# Fitting a nanobody to a Nonomuraea anti-sigma factor

The surface this nanobody covers is mostly helical. One helix offers an isoleucine between two acidic residues, and beside it lies a hydrophobic stretch of valine, methionine and leucine that runs on into a strand. The target is an anti-sigma regulatory factor, a Ser/Thr protein kinase from Nonomuraea.

Target sequence: MKTLRFRLPDLPQVRQFVEEGARGAGMPEEAIADFVIAVNEVATNAVTHGTTDGQVRLWPDGDEIVVEVHDNGIWKPGPMPGSVGGMGLWVARMLALDLSLRVGDHGSTVVMRFQGKG

Starting nanobody: QVQLQESGGGLVQPGGSLRLSCTASESLYSFLAMGWYRQISGKERELVARIRLRISRTDYSDSVKGRFTITRDNTKNTVYLQMNSLKRGDTAVYYCNALSYTGGKLTDIWGQGTQVTVSS

Structure prediction before any mutation:
């Protein structure tokens, strides 16, 4: 299990971090590309909605890989679900087995699940 | 540019069946998802059925679960919507949709629409 704190300029490092974590957990190479796309969209969303700081965590859970992206700045809810403000999560919803969002007083957490070993 | 060719609509009696087809001008592996939306007269376009192509999962609206089945044929770059037990409330224009993610841009690609009319 590994954790990375990041800001907007660190998104390339986020991509490398989750790519290495997925590979280390046995995710097939063809699935890693889609995984990185999904995490990049969520991570970008986390650091472009009025917040400056994000945190990504990655760990195996059985035959799945769980990724958690947390933003701990000032968060403002987007418009309606599926609106322009939610487009980044839409890509992730098409690629992840599951995506859940929790909104708290000091930020939000997106949790995603992906197939790990093939 | 990607094109979607739809077919299979028409007039059918309640309880009848139709199969819609949507053929893409390129490989289905180019898309995140494909499926159908419909527009019932006087209402907003709504999801009917979708395949999330990268993970091979299907999504159905509650109103069609158990009656409609979406499938894919990768060799023909085609998705199919089998519509069984059709009801008058299924009357709508059905639009094929493909969701592309290329160059960091998310793009909806729409077919021209196919009329399905359920009437006795």
């Amino acid at each position: 299990m590994k954790t990375l704190r990041f800001r907007l300029p660190d998104l390339p490092q986020v991509r490398q971090f989750v790519e290495e974590g997925a590979r280390g957990a046995g995710m097939p190479e063809e699935a890693i590309a889609d995984f990185v796309i999904a995490v990049n969209e969520v991570a970008t969303n986390a650091v472009t909605h009025g917040t400056t700081d994000g945190q990504v965590r990655l760990w195996p859970d059985g035959d799945e890989i769980v990724v958690e992206v947390h933003d701990n700045g000032i968060w403002k809810p987007g418009p309606m679900p599926g609106s322009v403000g939610g487009m980044g999560l839409w890509v992730a919803r098409m690629l992840a087995l599951d995506l859940s969002l929790r909104v708290g007083d000091h930020g939000s957490t997106v949790v995603m699940r992906f197939q790990g070993k093939g | 540019q990607v094109q979607l060719q739809e077919s299979g609509g028409g007039l059918v009696q309640p309880g009848g069946s139709l199969r819609l087809s949507c053929t893409a001008s390129e490989s289905l592996y180019s898309f995140l998802a494909m499926g159908w939306y419909r527009q019932i007269s006087g209402k907003e376009r709504e999801l009917v059925a979708r395949i999330r192509l990268r993970i091979s999962r299907t999504d159905y609206s509650d109103s069609v679960k158990g009656r409609f089945t979406i499938t894919r044929d990768n060799t023909k770059n085609t998705v199919y919507l089998q519509m069984n037990s059709l009801k008058r409330g299924d009357t709508a224009v059905y639009y094929c949709n493909a969701l592309s993610y290329t160059g960091g841009k998310l793009t909806d690609i729409w077919g021209q629409g196919t009329q399905v009319t359920v009437s006795s």

All structures and binding effects here are computed, so treat them as informed guesses rather than measurements.

Residues are numbered sequentially along each chain, not by an antibody scheme. Mutations are always in the binder, mostly in its recognition loops, CDR1, CDR2 and CDR3. Each variant is built on the running best and compared with it, and its mutations carry forward only if it ranks higher.

## Around the bases of the loops

What does Ala33Gly do in CDR1?

Prediction: It ranks better and becomes the running best. Alanine and glycine both merely graze the target's Met94, so the contacts don't explain the gain. Losing the methyl group may give the loop more freedom to settle.

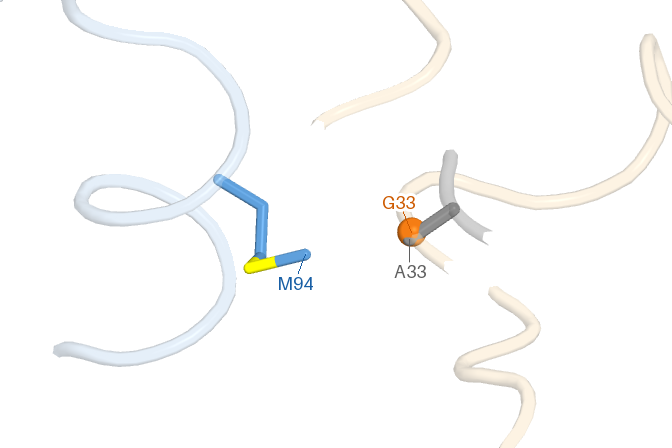
Ala33Gly beside the target's Met94, with the old side chain in gray, the new residue in orange and the target's residues in blue. The close-ups each come from a single predicted structure, whose polar contacts are dashed; the description keeps to bonds found in a majority of the models.

How does Asp108Ser fare in CDR3?

Prediction: It is expected to help, and it joins Gly33 in the running best. The aspartate rests against the target's Gly82 and hydrogen-bonds to its backbone, whereas serine has no lasting partner in this model. Perhaps that bond does not repay the cost of drawing a charged group partly out of water.

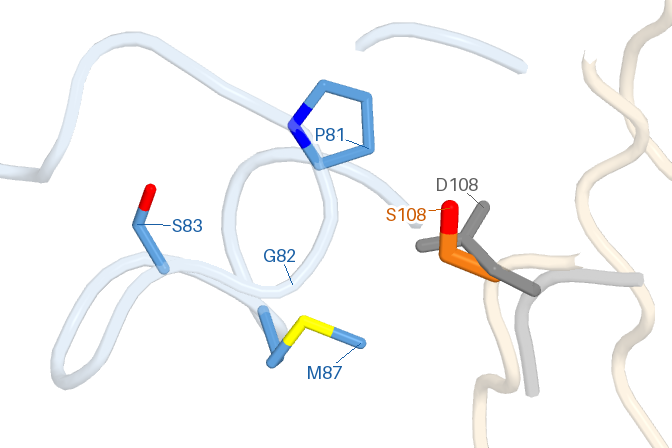
Asp108Ser with the target's Pro81, Gly82, Ser83 and Met87.

What about Asn97Val, at the start of CDR3?

Prediction: It ranks worse, so asparagine stays. Neither side chain holds a contact with the target, which leaves the drop unexplained at the interface. A branched, nonpolar residue may support the loop less well.

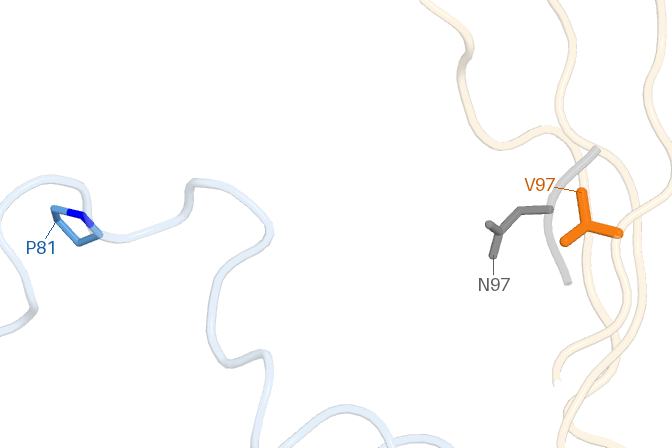
The binder's Asn97Val mutation and the target's Pro81.

Does Thr58Met in CDR2 change the picture?

Prediction: It ranks about the same and is set aside. Both residues sit clear of the target. The binder's Ser108 picks up a hydrogen bond to the backbone of the target's Pro81, with no evident benefit.

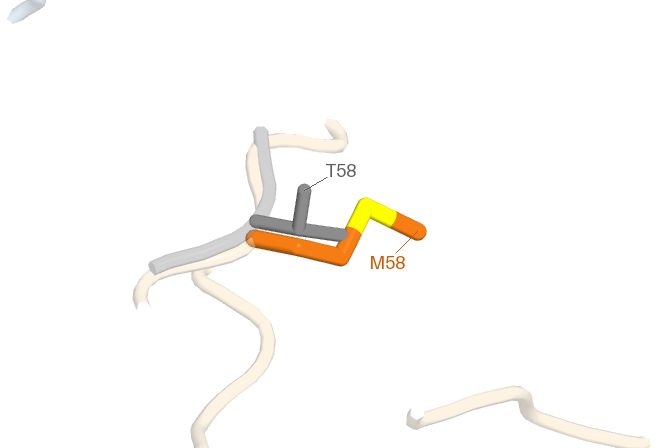
Thr58Met, with no target residue near enough to draw.

## The helical face and the loops around it

What happens when CDR3 takes Tyr101Val, Leu106Tyr and Ser108Val together?

Prediction: The combination ranks lower. Tyr101 lies against the target's Ile37 and Val91 and hydrogen-bonds to Glu41, and the shorter valine gives all of that up. Tyr106 keeps leucine's contacts with the target's Met87 and Val91 but misses Trp90, while Val108 newly meets Pro81 and Met87.

Nearby, the binder's Leu99 shifts from the target's Met94 to Val91, and the binder's Leu32 and Ile55 lose some packing. No single mutation can take the blame.

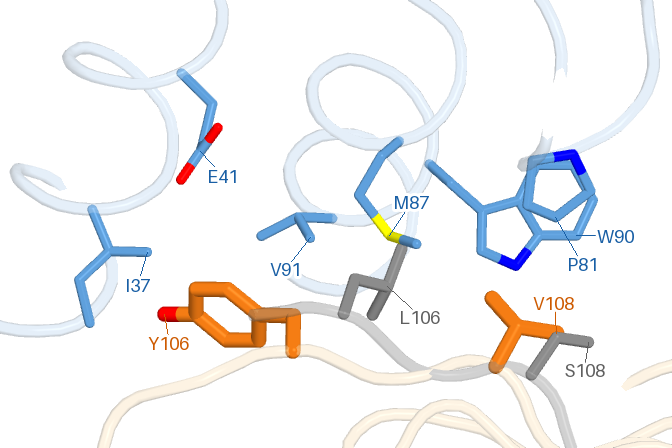
Leu106Tyr and Ser108Val among the target's Ile37, Glu41, Pro81, Met87, Trp90 and Val91.

What does Arg52Tyr do in CDR2?

Prediction: It is expected to hurt badly. Arg52 leans on the target's Met94 and hydrogen-bonds to the backbone of Arg93, Ala96 and Leu97, where the helix ends. Tyrosine keeps only the Met94 contact, and the binder's Leu32 slips off the target's Val91.

The end of a helix exposes carbonyl oxygens that suit arginine's positive charge and fan of hydrogen-bond donors. A tyrosine hydroxyl is probably a poor substitute.

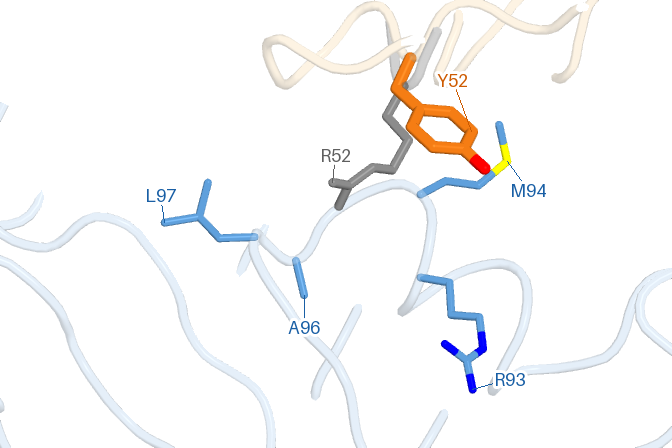
Arg52Tyr with the target's Arg93, Met94, Ala96 and Leu97.

How about Tyr29Ser in CDR1?

Prediction: The ranking hardly moves, and Tyr29 stays. Neither residue engages the target. The binder's Ser108 gains a hydrogen bond to the target's Pro81 backbone, and its Leu106 leaves the target's Trp90, so these contacts can evidently shift with little net effect.

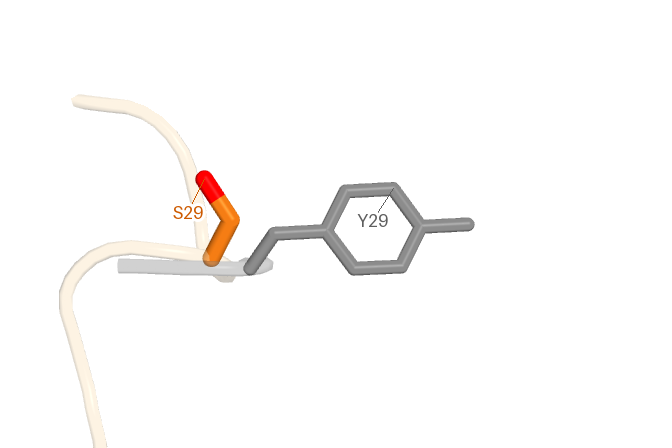
Tyr29Ser, with no target residue within drawing range.

Where do Arg50Ser, Arg57Phe and Leu106Ile take the design?

Prediction: It ranks far lower. In CDR2, Arg50 lies along the target's Trp90 and Met94, and serine reaches neither. Phe57 settles on the target's Leu97, which arginine only brushed. In CDR3, Ile106 keeps the target's Met87 and Val91 but trades Trp90 for Glu41.

The binder also loses Arg52's bond to the target's Arg93, Ile55's contact with Leu95 and Leu99's with Met94. Removing Arg50 may loosen this whole area, but that mutation is not tested alone.

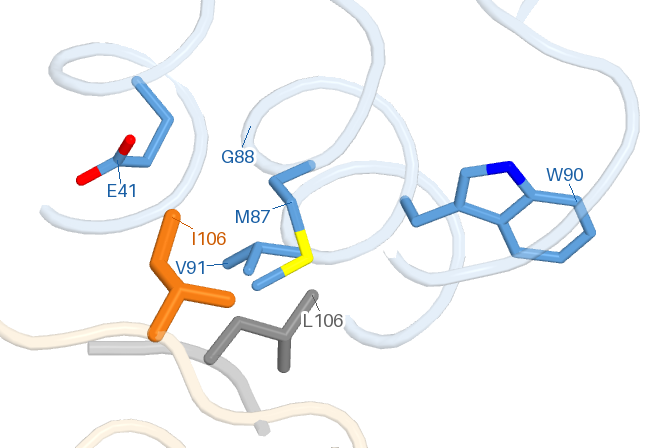
Leu106Ile with the target's Glu41, Met87, Gly88, Trp90 and Val91.

What comes of Thr102Arg in CDR3?

Prediction: It ranks roughly level and is not kept. Although it follows Tyr101 in the chain, position 102 finds no stable partner with either side chain. A positive charge does not automatically find the target's acidic residues.

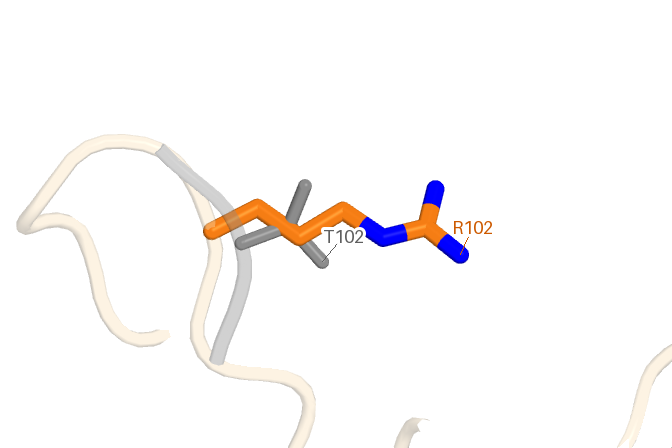
Thr102Arg, with no target residue close enough to appear.

How does Ile55Met play out in CDR2?

Prediction: It is predicted to diminish binding sharply. Isoleucine sits against the target's Leu95 and Leu97, and methionine keeps both while adding Ala96. Meanwhile, the binder's Arg52 loses its bond to the target's Leu97, and its Leu106 parts from Trp90.

Those changes hardly account for so large a drop. A compact, branched side chain may simply fit here better than a long, flexible one.

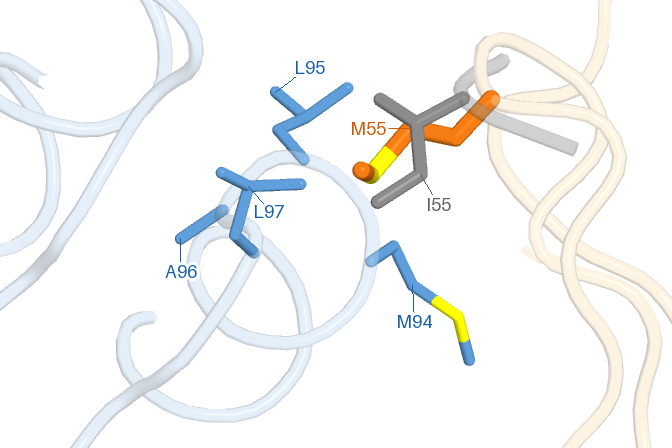
Ile55Met with the target's Met94, Leu95, Ala96 and Leu97.

What is the effect of Leu106Phe in CDR3?

Prediction: It ranks worse. The ring retains the target's Met87 and Val91, drops Trp90 and reaches Ile37 and Glu41, both partners of the binder's Tyr101. That tyrosine loses its Glu41 hydrogen bond and its Val91 contact, although the binder's Leu99 now meets Val91. The larger residue seems to crowd its neighbor.

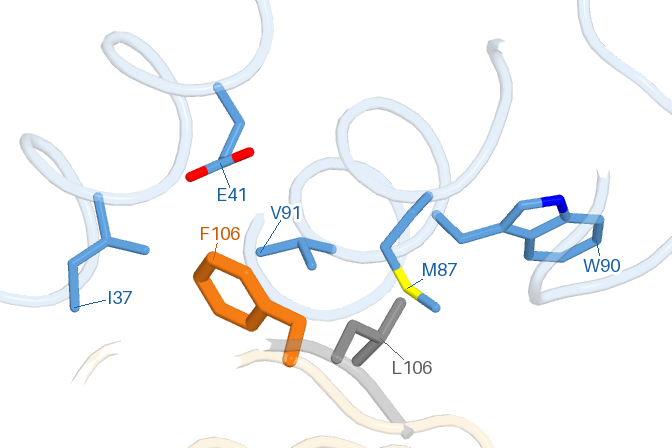
Leu106Phe with the target's Ile37, Glu41, Met87, Trp90 and Val91.

And Tyr101Thr, in the same loop?

Prediction: It ranks far worse. Threonine keeps none of tyrosine's contacts with the target's Ile37, Glu41 and Val91. New contacts from the binder's Leu99 and Ser108, to the target's Met87 and Pro81 respectively, do not compensate. A small side chain apparently cannot span the two helices.

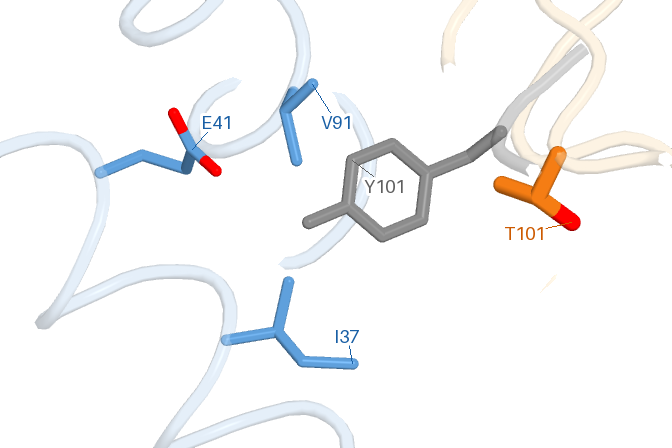
Tyr101Thr with the target's Ile37, Glu41 and Val91.

What does Leu32Phe bring to CDR1?

Prediction: It is expected to hurt a great deal. Leucine nestles against the target's Val91 and Met94. Phenylalanine keeps Val91 but exchanges Met94 for Ile37 and Leu95, and the binder's Leu106 loses the target's Trp90. Both side chains are hydrophobic, so size or shape is the likely problem.

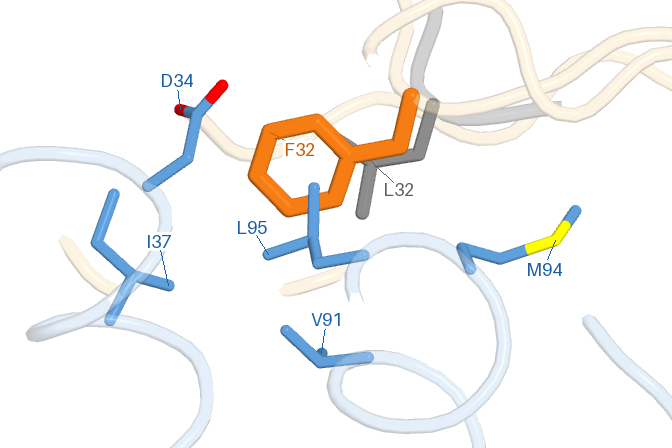
Leu32Phe with the target's Asp34, Ile37, Val91, Met94 and Leu95.

How do Arg52Met, Arg54Leu and Gly104Val fare as a set?

Prediction: They rank far lower, and the nanobody can no longer be placed reliably on the target. In the running best, Arg52 bonds to the target's backbone, Arg54 forms a salt bridge with its Asp34 and touches Leu95, and Gly104 skims Glu41. Nonpolar replacements cannot supply the arginines' polar interactions, a plausible cause, though the glycine mutation may contribute too.

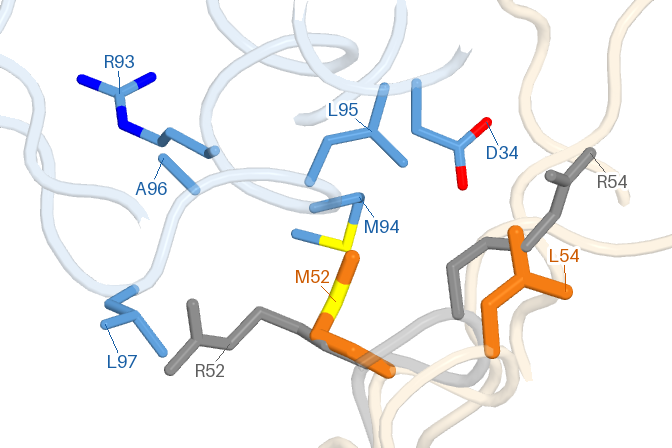
Arg52Met and Arg54Leu, laid onto the earlier design's pose, with the target's Asp34 and Arg93 through Leu97.

What happens with Tyr101Phe?

Prediction: It ranks about even, so tyrosine remains. Phenylalanine cannot hydrogen-bond to the target's Glu41, but it touches that residue and still covers Ile37 and Val91. The binder's Ser108 and Leu106 shift contacts just as they do with Tyr29Ser. Set beside Tyr101Thr, this suggests that the ring matters much more than the hydroxyl.

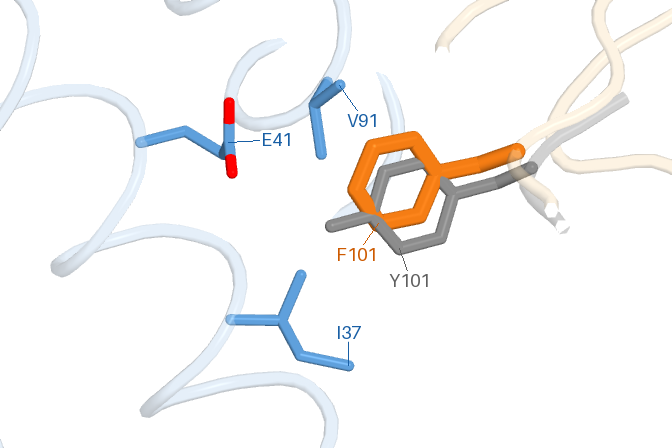
Tyr101Phe with the target's Ile37, Glu41 and Val91.

What follows from combining Arg50Phe, Tyr101Glu and Leu106Trp?

Prediction: The variant is predicted to diminish binding greatly, and its placement is too uncertain to read contacts from. The original residues together cover much of the target's hydrophobic patch, including Trp90, Val91 and Met94. Glu101 would put a negative charge near the target's Glu41, and the new rings might crowd the patch, but these effects cannot be separated.

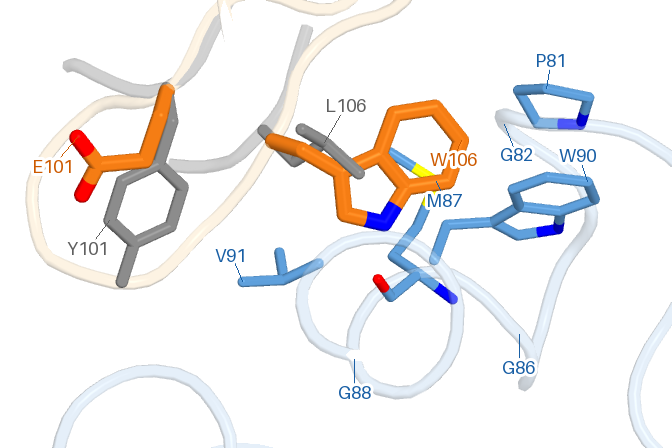
Leu106Trp and Tyr101Glu, laid onto the earlier design's pose, with target residues including Pro81, Met87, Trp90 and Val91.

What about Gly33Pro, Tyr101Gly and Gly104Arg?

Prediction: This variant ranks far worse, with no trustworthy model of the complex. It removes the ring that covers the target's Ile37 and Val91, and replaces glycines that lightly touch its Met94 and Glu41. Losing the ring could be enough, though proline's rigidity and arginine's bulk may add to the damage.

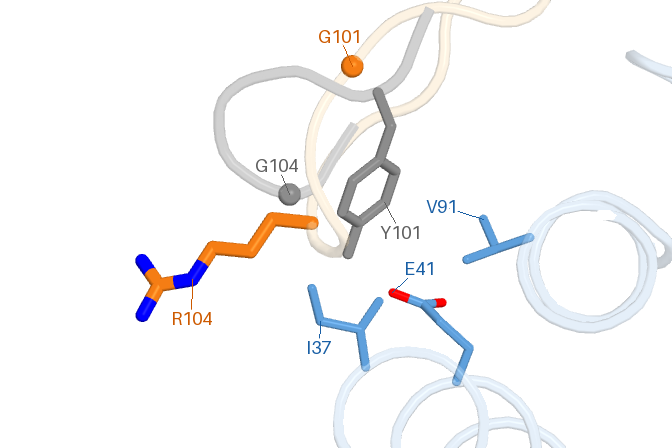
Tyr101Gly and Gly104Arg, laid onto the earlier design's pose, with the target's Ile37, Glu41 and Val91.

## The rim beside the target's strand

How does Arg57Ser fare in CDR2?

Prediction: It ranks lower. Arginine only brushes the target's Leu97 and Gln115, and serine loses even that. The binder's Leu106 also leaves the target's Trp90, but it does so in neutral variants too, so the contacts explain little.

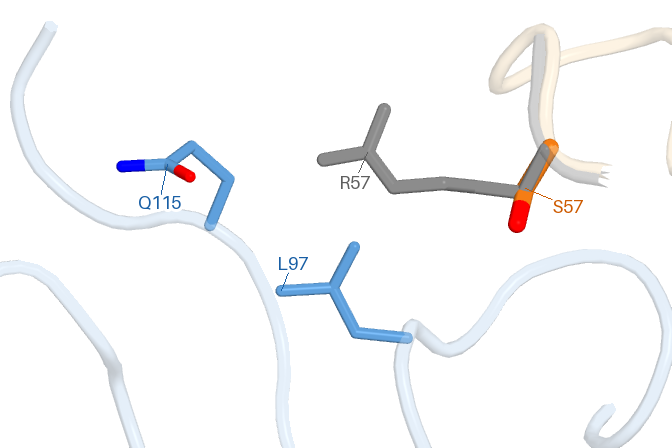
Arg57Ser with the target's Leu97 and Gln115.

What do Phe31Ile, Ser56Asn and Arg57Ile do together?

Prediction: They are predicted to boost binding, and all three enter the running best. Positions 31 and 56 make no sustained contact before or after. Ile57 grazes the target's Leu97 and no longer reaches Gln115, while the binder's Ile55 loses its own contact with Leu97.

Nothing in these contacts explains the gain, and no mutation can be credited alone. The result does show that position 57 need not be positively charged in this setting.

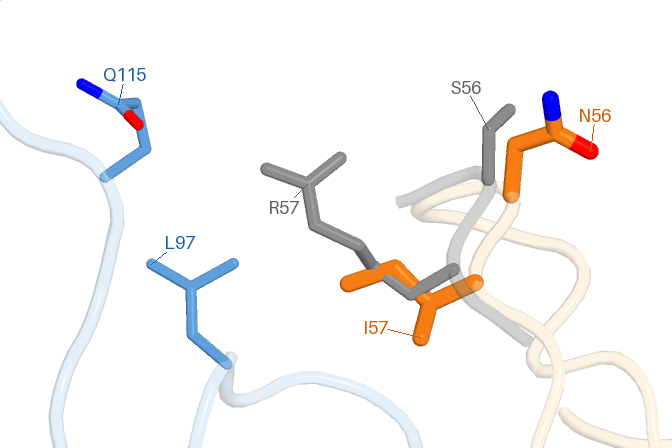
Arg57Ile and Ser56Asn with the target's Leu97 and Gln115.

## The whole interface

The best design overall carries Phe31Ile, Ala33Gly, Ser56Asn, Arg57Ile and Asp108Ser. It ranks far higher than the starting nanobody, and its interface is modelled with confidence.

Final sequence: QVQLQESGGGLVQPGGSLRLSCTASESLYSILGMGWYRQISGKERELVARIRLRINITDYSDSVKGRFTITRDNTKNTVYLQMNSLKRGDTAVYYCNALSYTGGKLTSIWGQGTQVTVSS

The central contact residues are all unchanged. In this model the binder also covers a target loop: framework residues Tyr37 and Arg45 meet the target's Met80, while the binder's Tyr37, Leu99 and Ser108 gather around Pro81.

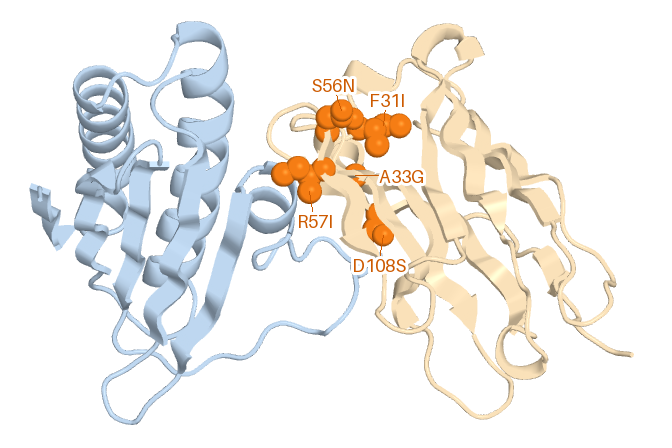
The final complex, with the target in pale blue, the binder in pale orange and the side chains that differ from the start as orange spheres.

The predictions favor a closely fitted hydrophobic cover over the target's Ile37, Met87, Val91, Met94 and Leu95. On the binder, that means an aromatic ring at 101, either tyrosine or phenylalanine, with leucines at 32 and 106 and isoleucine at 55.

Beside that cover, they favor arginine at binder position 52, donating hydrogen bonds to the backbone at the end of the target's helix. The binder's Arg54, paired with the target's Asp34, and its Arg50, lying on Met94, also look worth keeping, although the evidence for both comes from combined mutations.

The changes to avoid are shrinking residue 101, replacing Arg52, and putting phenylalanine at 32 or 106 or methionine at 55, even when the new side chain touches more of the target. The predicted gains come from positions around the main contacts: glycine at 33, serine at 108, and Ile31, Asn56 and Ile57 taken together.